# Mutating a nanobody against a bacterial glycosyltransferase

The target was a glycosyltransferase from Enterobacteriaceae.

Target sequence, possibly a single domain: MKNIAFIITKSEIGGAQTWVNEIANLMKDDCNVYLITSDDGWLTQSNNFHGVYIIPGVKKYFSVSAYFKLIKFLRDNKITSLVASSANAGIYARLAKLACRFNCVYVSHGWSCLYNGDDLKIFFL

Starting nanobody, numbered sequentially along the chain: QVQLQESGGGLVQAGGSLRLSCAASGRTDDIQGMGWFRQAPGKEREFVAAIGVGSSKTYDADSVKGRFAISRDNAKNTVYLQMNSLKPEDTAVYYCAAAPIVSPDMGGSPDVYWGQGTQVTVSS

Structure prediction before any mutation:
């Protein structure tokens, strides 16, 4: 079973958070789906995540401690795919690619993602 | 650097109740999940329940759903496991765990801390 993580800057309800929650609900029976975000909120209370990890620093444009926490999390939990659902999350995901081996997907909101196994595709909603 | 002190185990008749406690002390700033695992003789340690530090998100194993409830006292870094409608199959050593993540798999974290365990025995 694959370990997939979503990283999103904020957990308050919104379009990006709703999209992440809906995709996690579709995937949760086939994958261990993890949530990485900056604080507790609407999204962290969802029943669709196998685990939740809080990195307050991901809300900042760049934080060295947040980057290393992300790297350690990806390695410790054997994350094979990381989906970044905000601009700051995308920056951390691309930088983490330099230190970890995983599939990285960036989602620009205004778009939708169709899950079909190991790869995600980005679509406008 | 994190110490876990369990209490509340014991002997109880089937259908009875127990409440386990686990107090965390030391350097707890990286702990994001606390929970309970159990190990019966001859069996592997299995997940029972977990609760998020800060998020208060809870997880519980299917075998205990509806009978056990995990809760947390935020002020005291203490988690509780209320065990109701106990069955002989619940007999095990119950271990408190603390980890940097809250999930049913938190026991596999390289940075997990374990308590020494408390015996729960359910007689028929």
């Amino acid at each position: 079973m694959k370990n997939i993580a979503f990283i999103i800057t904020k957990s308050e309800i919104g379009g990006a958070q709703t999209w992440v929650n809906e995709i996690a609900n579709l995937m949760k029976d086939d994958c261990n789906v993890y949530l990485i975000t900056s604080d507790d909120g609407w999204l962290t209370q969802s029943n669709n995540f196998h685990g939740v990890y809080i990195i307050p620093g991901v809300k900042k444009y760049f934080s060295v401690s947040a980057y290393f926490k992300l790297i350690k999390f990806l390695r410790d939990n054997k994350i094979t795919s990381l989906v970044a659902s905000s601009a700051n999350a995308g920056i951390y995901a691309r930088l983490a690619k330099l230190a970890c081996r995983f599939n990285c997907v960036y989602v620009s909101h205004g778009w939708s993602c169709l899950y079909n196994g190991d790869d995600l595709k980005i679509f406008f909603l | 650097q994190v110490q876990l002190q369990e209490s509340g185990g014991g002997l109880v008749q089937a259908g009875g109740s127990l409440r386990l406690s686990c107090a965390a002390s030391g350097r707890t700033d990286d702990i994001q999940g606390m929970g309970w695992f159990r190990q019966a003789p001859g069996k592997e340690r299995e997940f029972v329940a977990a609760i998020g530090v800060g998020s208060s998100k809870t997880y519980d194993a299917d075998s205990v759903k509806g009978r056990f409830a995990i809760s947390r006292d935020n002020a005291k870094n203490t988690v509780y496991l209320q065990m109701n409608s106990l069955k002989p199959e619940d007999t095990a050593v119950y271990y408190c765990a603390a980890a940097p993540i809250v999930s049913p798999d938190m026991g596999g974290s390289p940075d997990v801390y374990w308590g020494q365990g408390t015996q729960v025995t359910v007689s028929s």

Every structure and binding outcome described here came from computation, not from experiment.

## Y59N

Y59N, in the nanobody's CDR2, sharply reduced predicted binding. Tyr59 had rested against His50 in a target loop and hydrogen-bonded to the neighboring Phe49 backbone. With the smaller asparagine, the complex could not be modelled reliably.

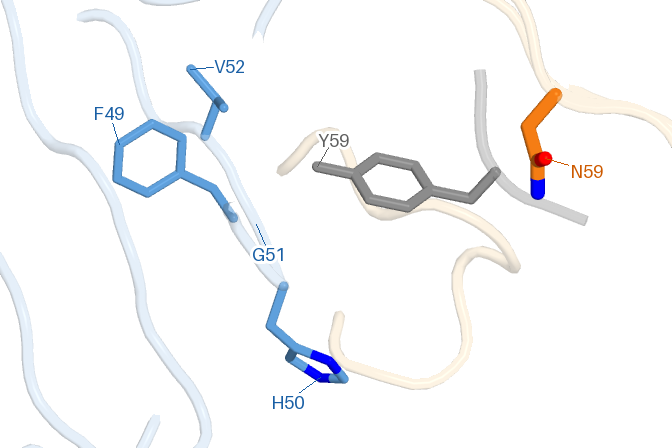
Y59N near target Phe49 and His50, with the old side chain gray, the new one orange and target residues blue. Only one of the repeated predictions is pictured each time, with dashes for its possible hydrogen bonds; the description keeps to bonds found in a majority of the models.

## Y59S

The predicted effect of Y59S was also strongly negative, and no dependable binding arrangement emerged. Serine and asparagine can both form hydrogen bonds, but probably neither replaced tyrosine's reach or its broad surface against target His50.

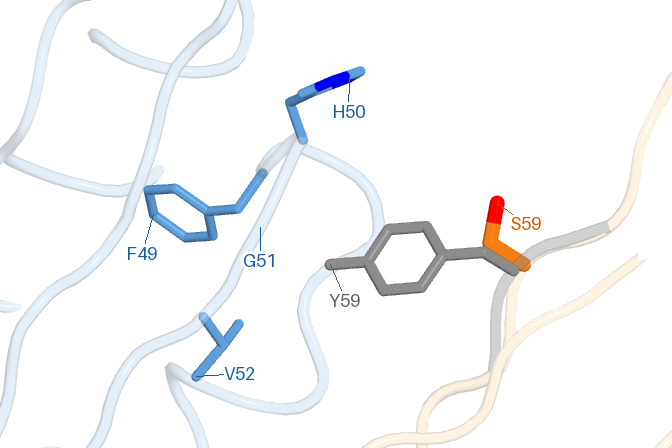
Y59S laid onto the earlier design's pose, beside target Phe49 and His50.

## Q32R

With Q32R in CDR1, predicted binding fell steeply. The nanobody's Gln32 had lain against target strand residues Tyr53 and Ile54, hydrogen-bonding to the Ile54 backbone. The variant had no convincing placement, perhaps because the longer, charged arginine could not match that geometry.

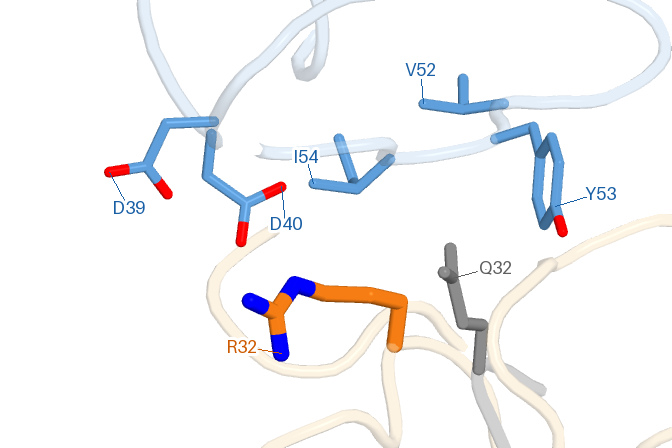
Q32R with target Asp40, Tyr53 and Ile54.

## S55G + V102I

Together, S55G and V102I reduced predicted binding. In CDR2, Ser55 had touched target Asp40 and hydrogen-bonded through its backbone to Gln45, whereas glycine held no stable contact. In CDR3, Ile102 kept valine's backbone bond to target Val52 and added packing there. The pair was dropped, leaving the starting nanobody as the working design.

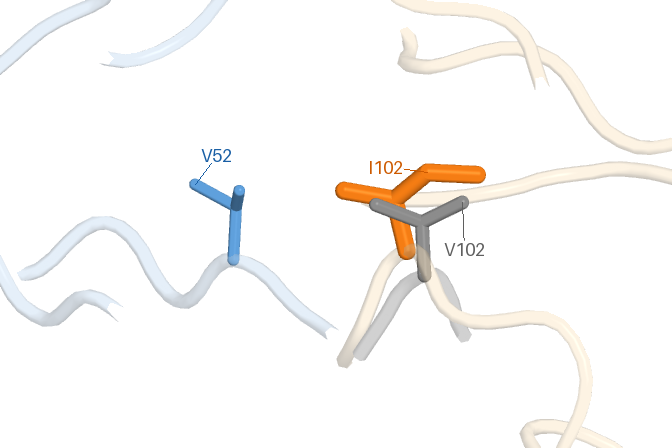
V102I beside target Val52.

## P104Q + P110R

The CDR3 pair P104Q + P110R had a large negative predicted effect. Pro104 had sat against target His50, and Pro110 against Asp76 on a target helix. Prolines restrict a backbone, so a loosened loop might explain why no reliable complex emerged, though either mutation could have been responsible.

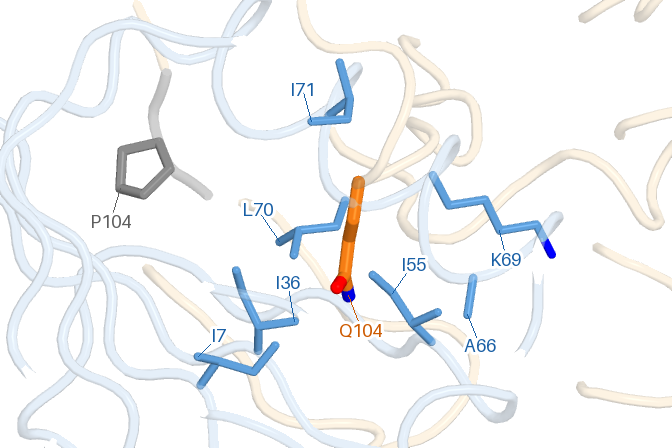
P104Q laid onto the earlier design's pose, with target residues including Lys69, Leu70 and Ile71.

## G54Y

G54Y improved predicted binding. In CDR2, Gly54 had only grazed target Asp40, while the new tyrosine packed against target Ile54. The nanobody's Val102 also gained packing with target Val52. Covering a hydrophobic side chain with a ring plausibly helped, and this variant became the working design.

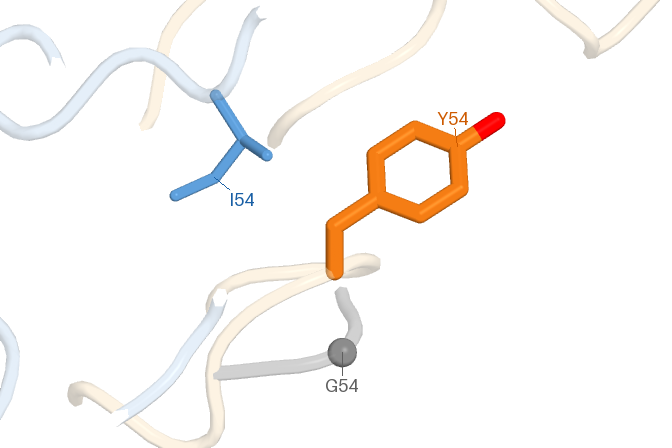
G54Y beside target Ile54.

## K57R + S103D

Predicted binding was greatly reduced by K57R + S103D. The nanobody's Lys57 had contacted target Gln45 and hydrogen-bonded to Asn47 and the Ser46 backbone, while its Ser103 lay against target His50. The variant's placement was too uncertain to reveal new contacts or show which mutation was at fault.

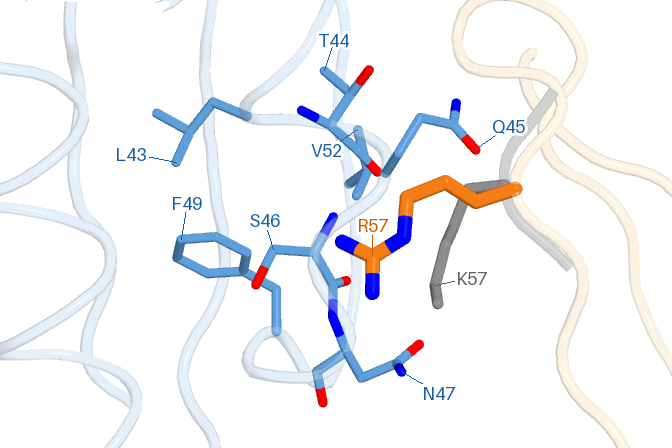
K57R laid onto the earlier design's pose, near target Gln45, Ser46 and Asn47.

## S55A

S55A had a positive predicted effect and joined the working design. By this stage, the nanobody's Ser55 only brushed target Asp40, Thr44 and Val52. Alanine packed against target Ile54, and the nanobody's Ser56 gained a hydrogen bond to target Asp40. Removing a hydroxyl with no steady partner may have let CDR2 settle more comfortably.

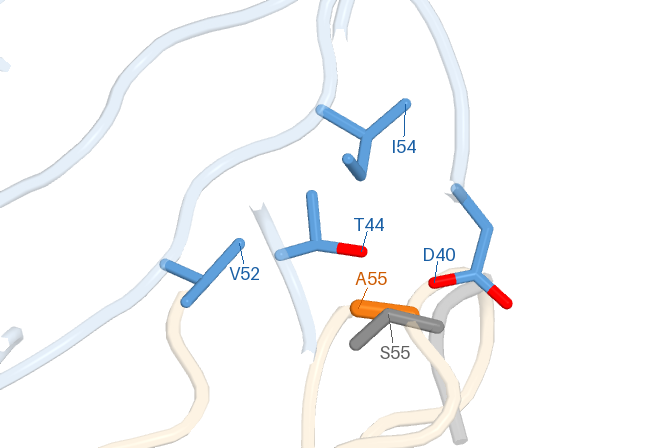
S55A among target Asp40, Thr44, Val52 and Ile54.

## Y59F

Y59F left predicted binding essentially unchanged and was not kept. Phenylalanine lost the hydrogen bond to the target's Phe49 backbone but stayed against His50. Set beside the asparagine and serine variants, this suggested that the ring mattered more than the hydroxyl.

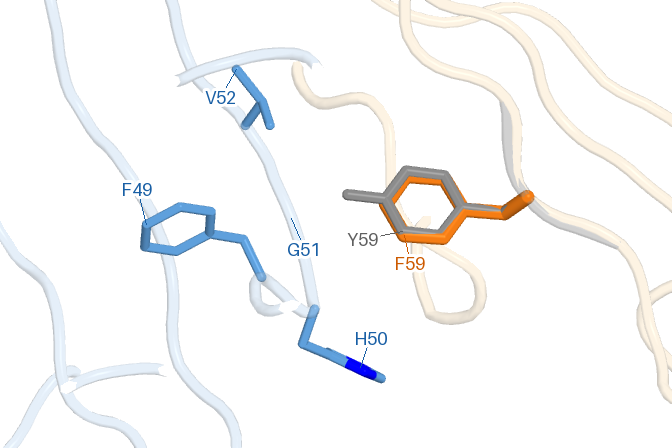
Y59F next to target Phe49 and His50.

## K57R + I101F

Combining K57R with I101F improved predicted binding, and both were carried forward. Lys57 had touched target Gln45 and bonded to Asn47. Arginine, with its fan of hydrogen-bond donors, lay against Asn47 and reached the backbone of Ser46, Asn47 and Phe49.

In CDR3, Ile101 had contacted target Tyr34 and Phe73, whereas phenylalanine met Tyr53, Phe73 and Asn77, a largely aromatic patch suited to a ring. The nanobody's Ser103 regained contact with target His50, while its Tyr54 and Ala55 left target Ile54. Neither mutation could take sole credit, but arginine's acceptance here cast suspicion on S103D in the earlier pair.

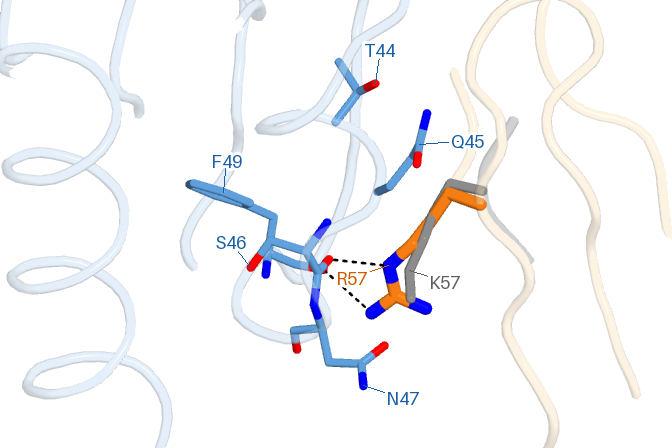
K57R alongside target Ser46, Asn47 and Phe49.

## S56G + F101Y

For S56G + F101Y, the predicted effect was strongly negative. The nanobody's Ser56 had hydrogen-bonded to target Asp40 through both backbone and side chain and leaned on Gln45. Glycine kept none of this. Tyr101 retained phenylalanine's packing and added a hydrogen bond to target Asn77.

Elsewhere, the nanobody gained contacts with target Asp40, Thr44 and Ile54, but lost packing with Val52 and a bond to the Gly51 backbone. Losing Ser56 seemed the likelier cause, although neither mutation was tested alone.

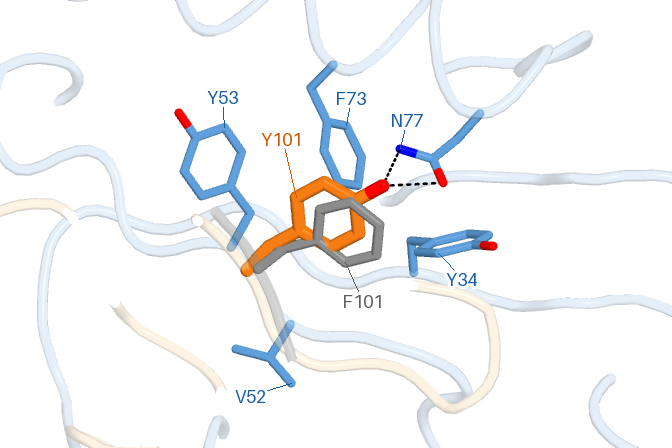
F101Y with target Tyr53, Phe73 and Asn77.

## S103Y

Predicted binding dropped heavily with S103Y, and no trustworthy complex was obtained. The small Ser103 of CDR3 had fitted against target His50. That spot may tolerate neither a bulky ring nor, judging more tentatively from the pair containing S103D, a negative charge.

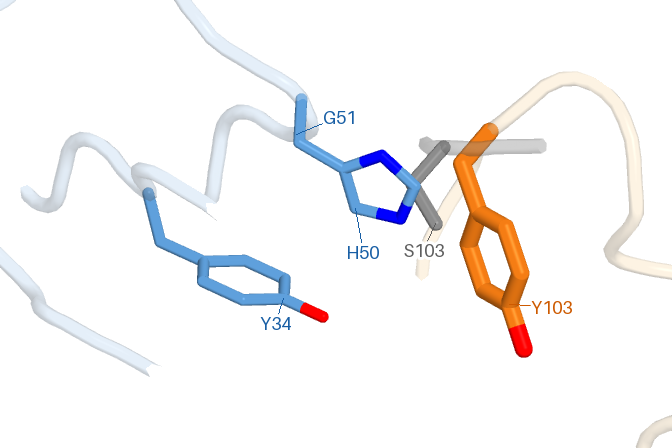
S103Y near target Tyr34, His50 and Gly51.

## P104L

P104L reduced predicted binding. Leucine preserved proline's packing against target His50 and even added a backbone-to-backbone hydrogen bond with it, so the contacts did not explain the result. Proline's rigidity may have been worth more than the extra bond.

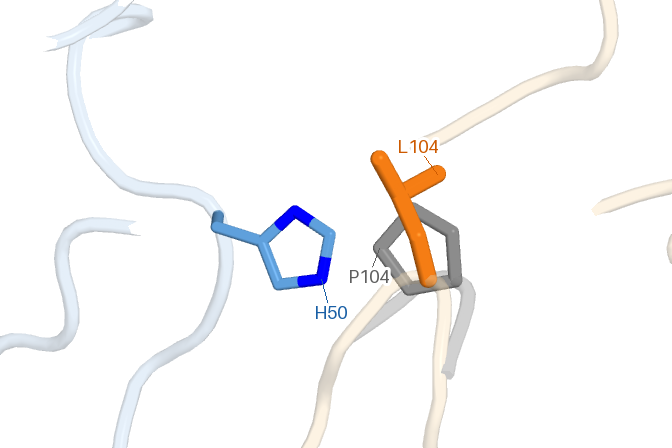
P104L beside target His50.

## V102G

A large loss in predicted binding followed V102G. The nanobody's Val102 had paired backbones with target Val52 and packed against it, but glycine only skimmed the area. CDR2 also lost hydrogen bonds to target Asp40, Phe49 and Gly51. Branched valine favors an extended backbone, so it probably held CDR3 in shape for pairing with the target strand.

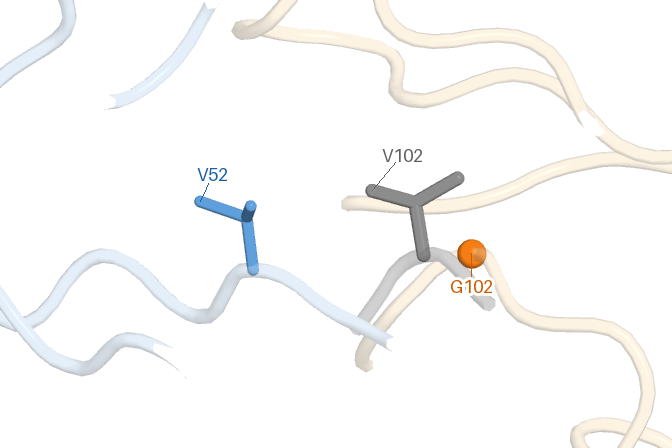
V102G beside target Val52.

## S56P + Y59H

The variant S56P + Y59H showed greatly reduced predicted binding. Proline, lacking both a hydroxyl and a backbone NH, lost Ser56's hold on target Asp40 and Gln45. The smaller, more polar histidine gave up Tyr59's bonds to the target's Phe49 and Gly51 backbone and scarcely reached His50. Packing against target Val52 also disappeared, and new hydrogen bonds to Asn47 and Tyr34 evidently did not compensate. Each mutation's share remained unknown.

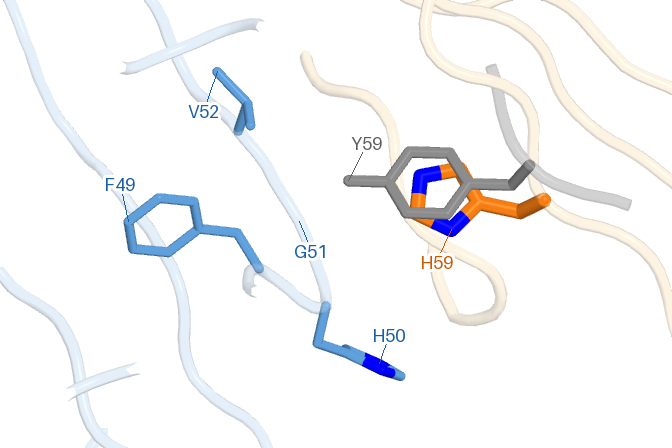
Y59H near target Phe49, His50 and Gly51.

## P100Y

P100Y had a strongly negative predicted effect, leaving the nanobody without a credible placement. Its Pro100 had made only glancing contact with target Tyr53, so lost packing explained little. The proline may instead have shaped CDR3, or tyrosine may have been too large.

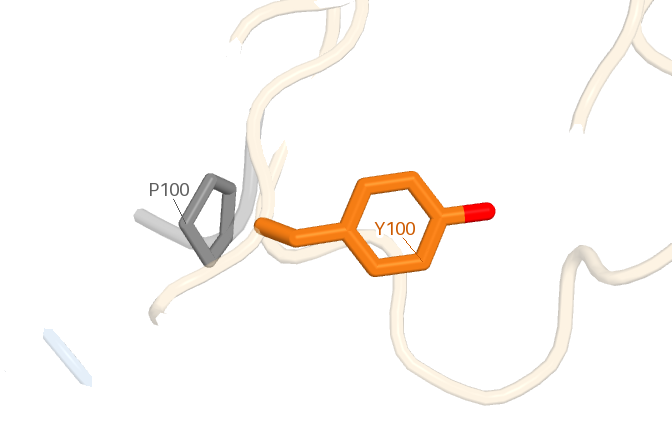
P100Y laid onto the earlier design's pose, with no target residue close enough to draw.

## V102I

On its own, V102I made no appreciable difference to predicted binding, and valine stayed. Isoleucine, similarly branched, kept the backbone bond and packing with target Val52. Target His50 gained a backbone bond from the nanobody's Tyr59 but lost contact with its Ser103. This pointed to S55G as the liability in the earlier pair, although the working design had since changed.

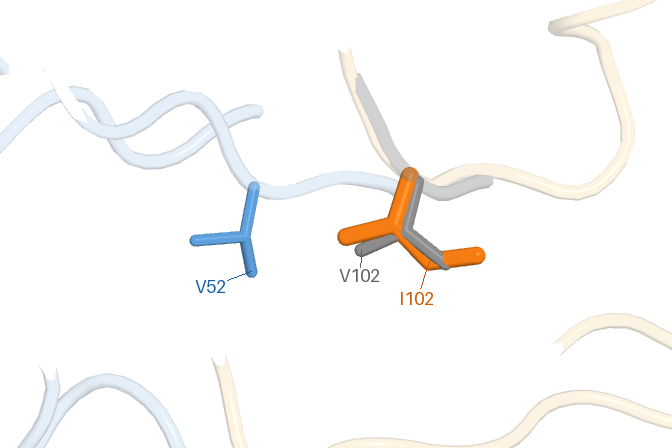
V102I next to target Val52.

## A55S

The reversion A55S reduced predicted binding. The nanobody's Ala55 now sat against target Val52, whereas serine made only faint contact with Asp40, Thr44 and Gln45. Its neighbor Ser56 also lost its hold on target Asp40 and Gln45, again suggesting that alanine helped position CDR2.

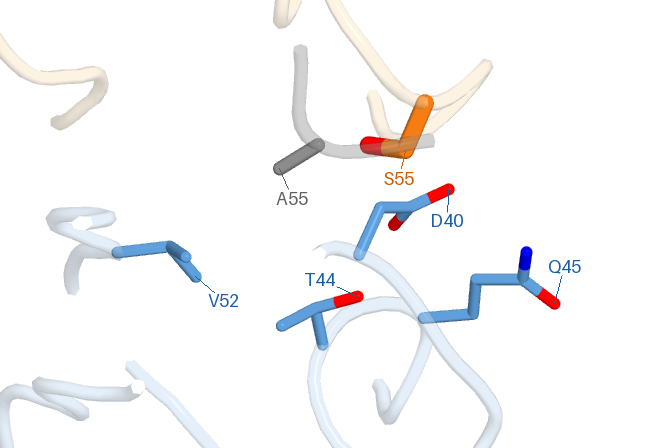
A55S among target Asp40, Thr44, Gln45 and Val52.

## What this target wants from a binder

The best design carried G54Y + S55A + K57R + I101F, with a confidently modelled interface and predicted binding far above that of the start.

Final sequence: QVQLQESGGGLVQAGGSLRLSCAASGRTDDIQGMGWFRQAPGKEREFVAAIGVYASRTYDADSVKGRFAISRDNAKNTVYLQMNSLKPEDTAVYYCAAAPFVSPDMGGSPDVYWGQGTQVTVSS

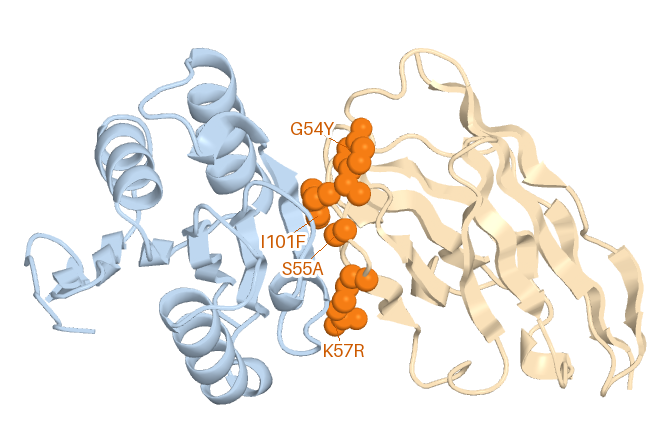
The final complex, with the target pale blue, the nanobody pale orange and side chains that differ from the start as orange spheres.

The predictions favored a binder that gripped the target's loop and strand from Ser46 to Ile54. That meant a branched valine or isoleucine at nanobody position 102 to pair with target Val52, tyrosine or phenylalanine at 59 against target His50, and glutamine at 32 to meet the target's Ile54 backbone.

In CDR2, they preferred a small nonpolar alanine at 55, beside a serine at 56 that bonded to target Asp40. Tyrosine at 54 helped when introduced, although its packing did not persist. Arginine at 57, facing the target loop's backbone, and phenylalanine at CDR3 position 101, facing target Tyr53 and Phe73, were favored as a pair.

The predictions argued against small polar residues at nanobody position 59, arginine at 32, glycine at 102, bulk at 103 and the tested replacements of the CDR3 prolines. An added hydrogen bond did not appear to be worth giving up close packing or loop shape.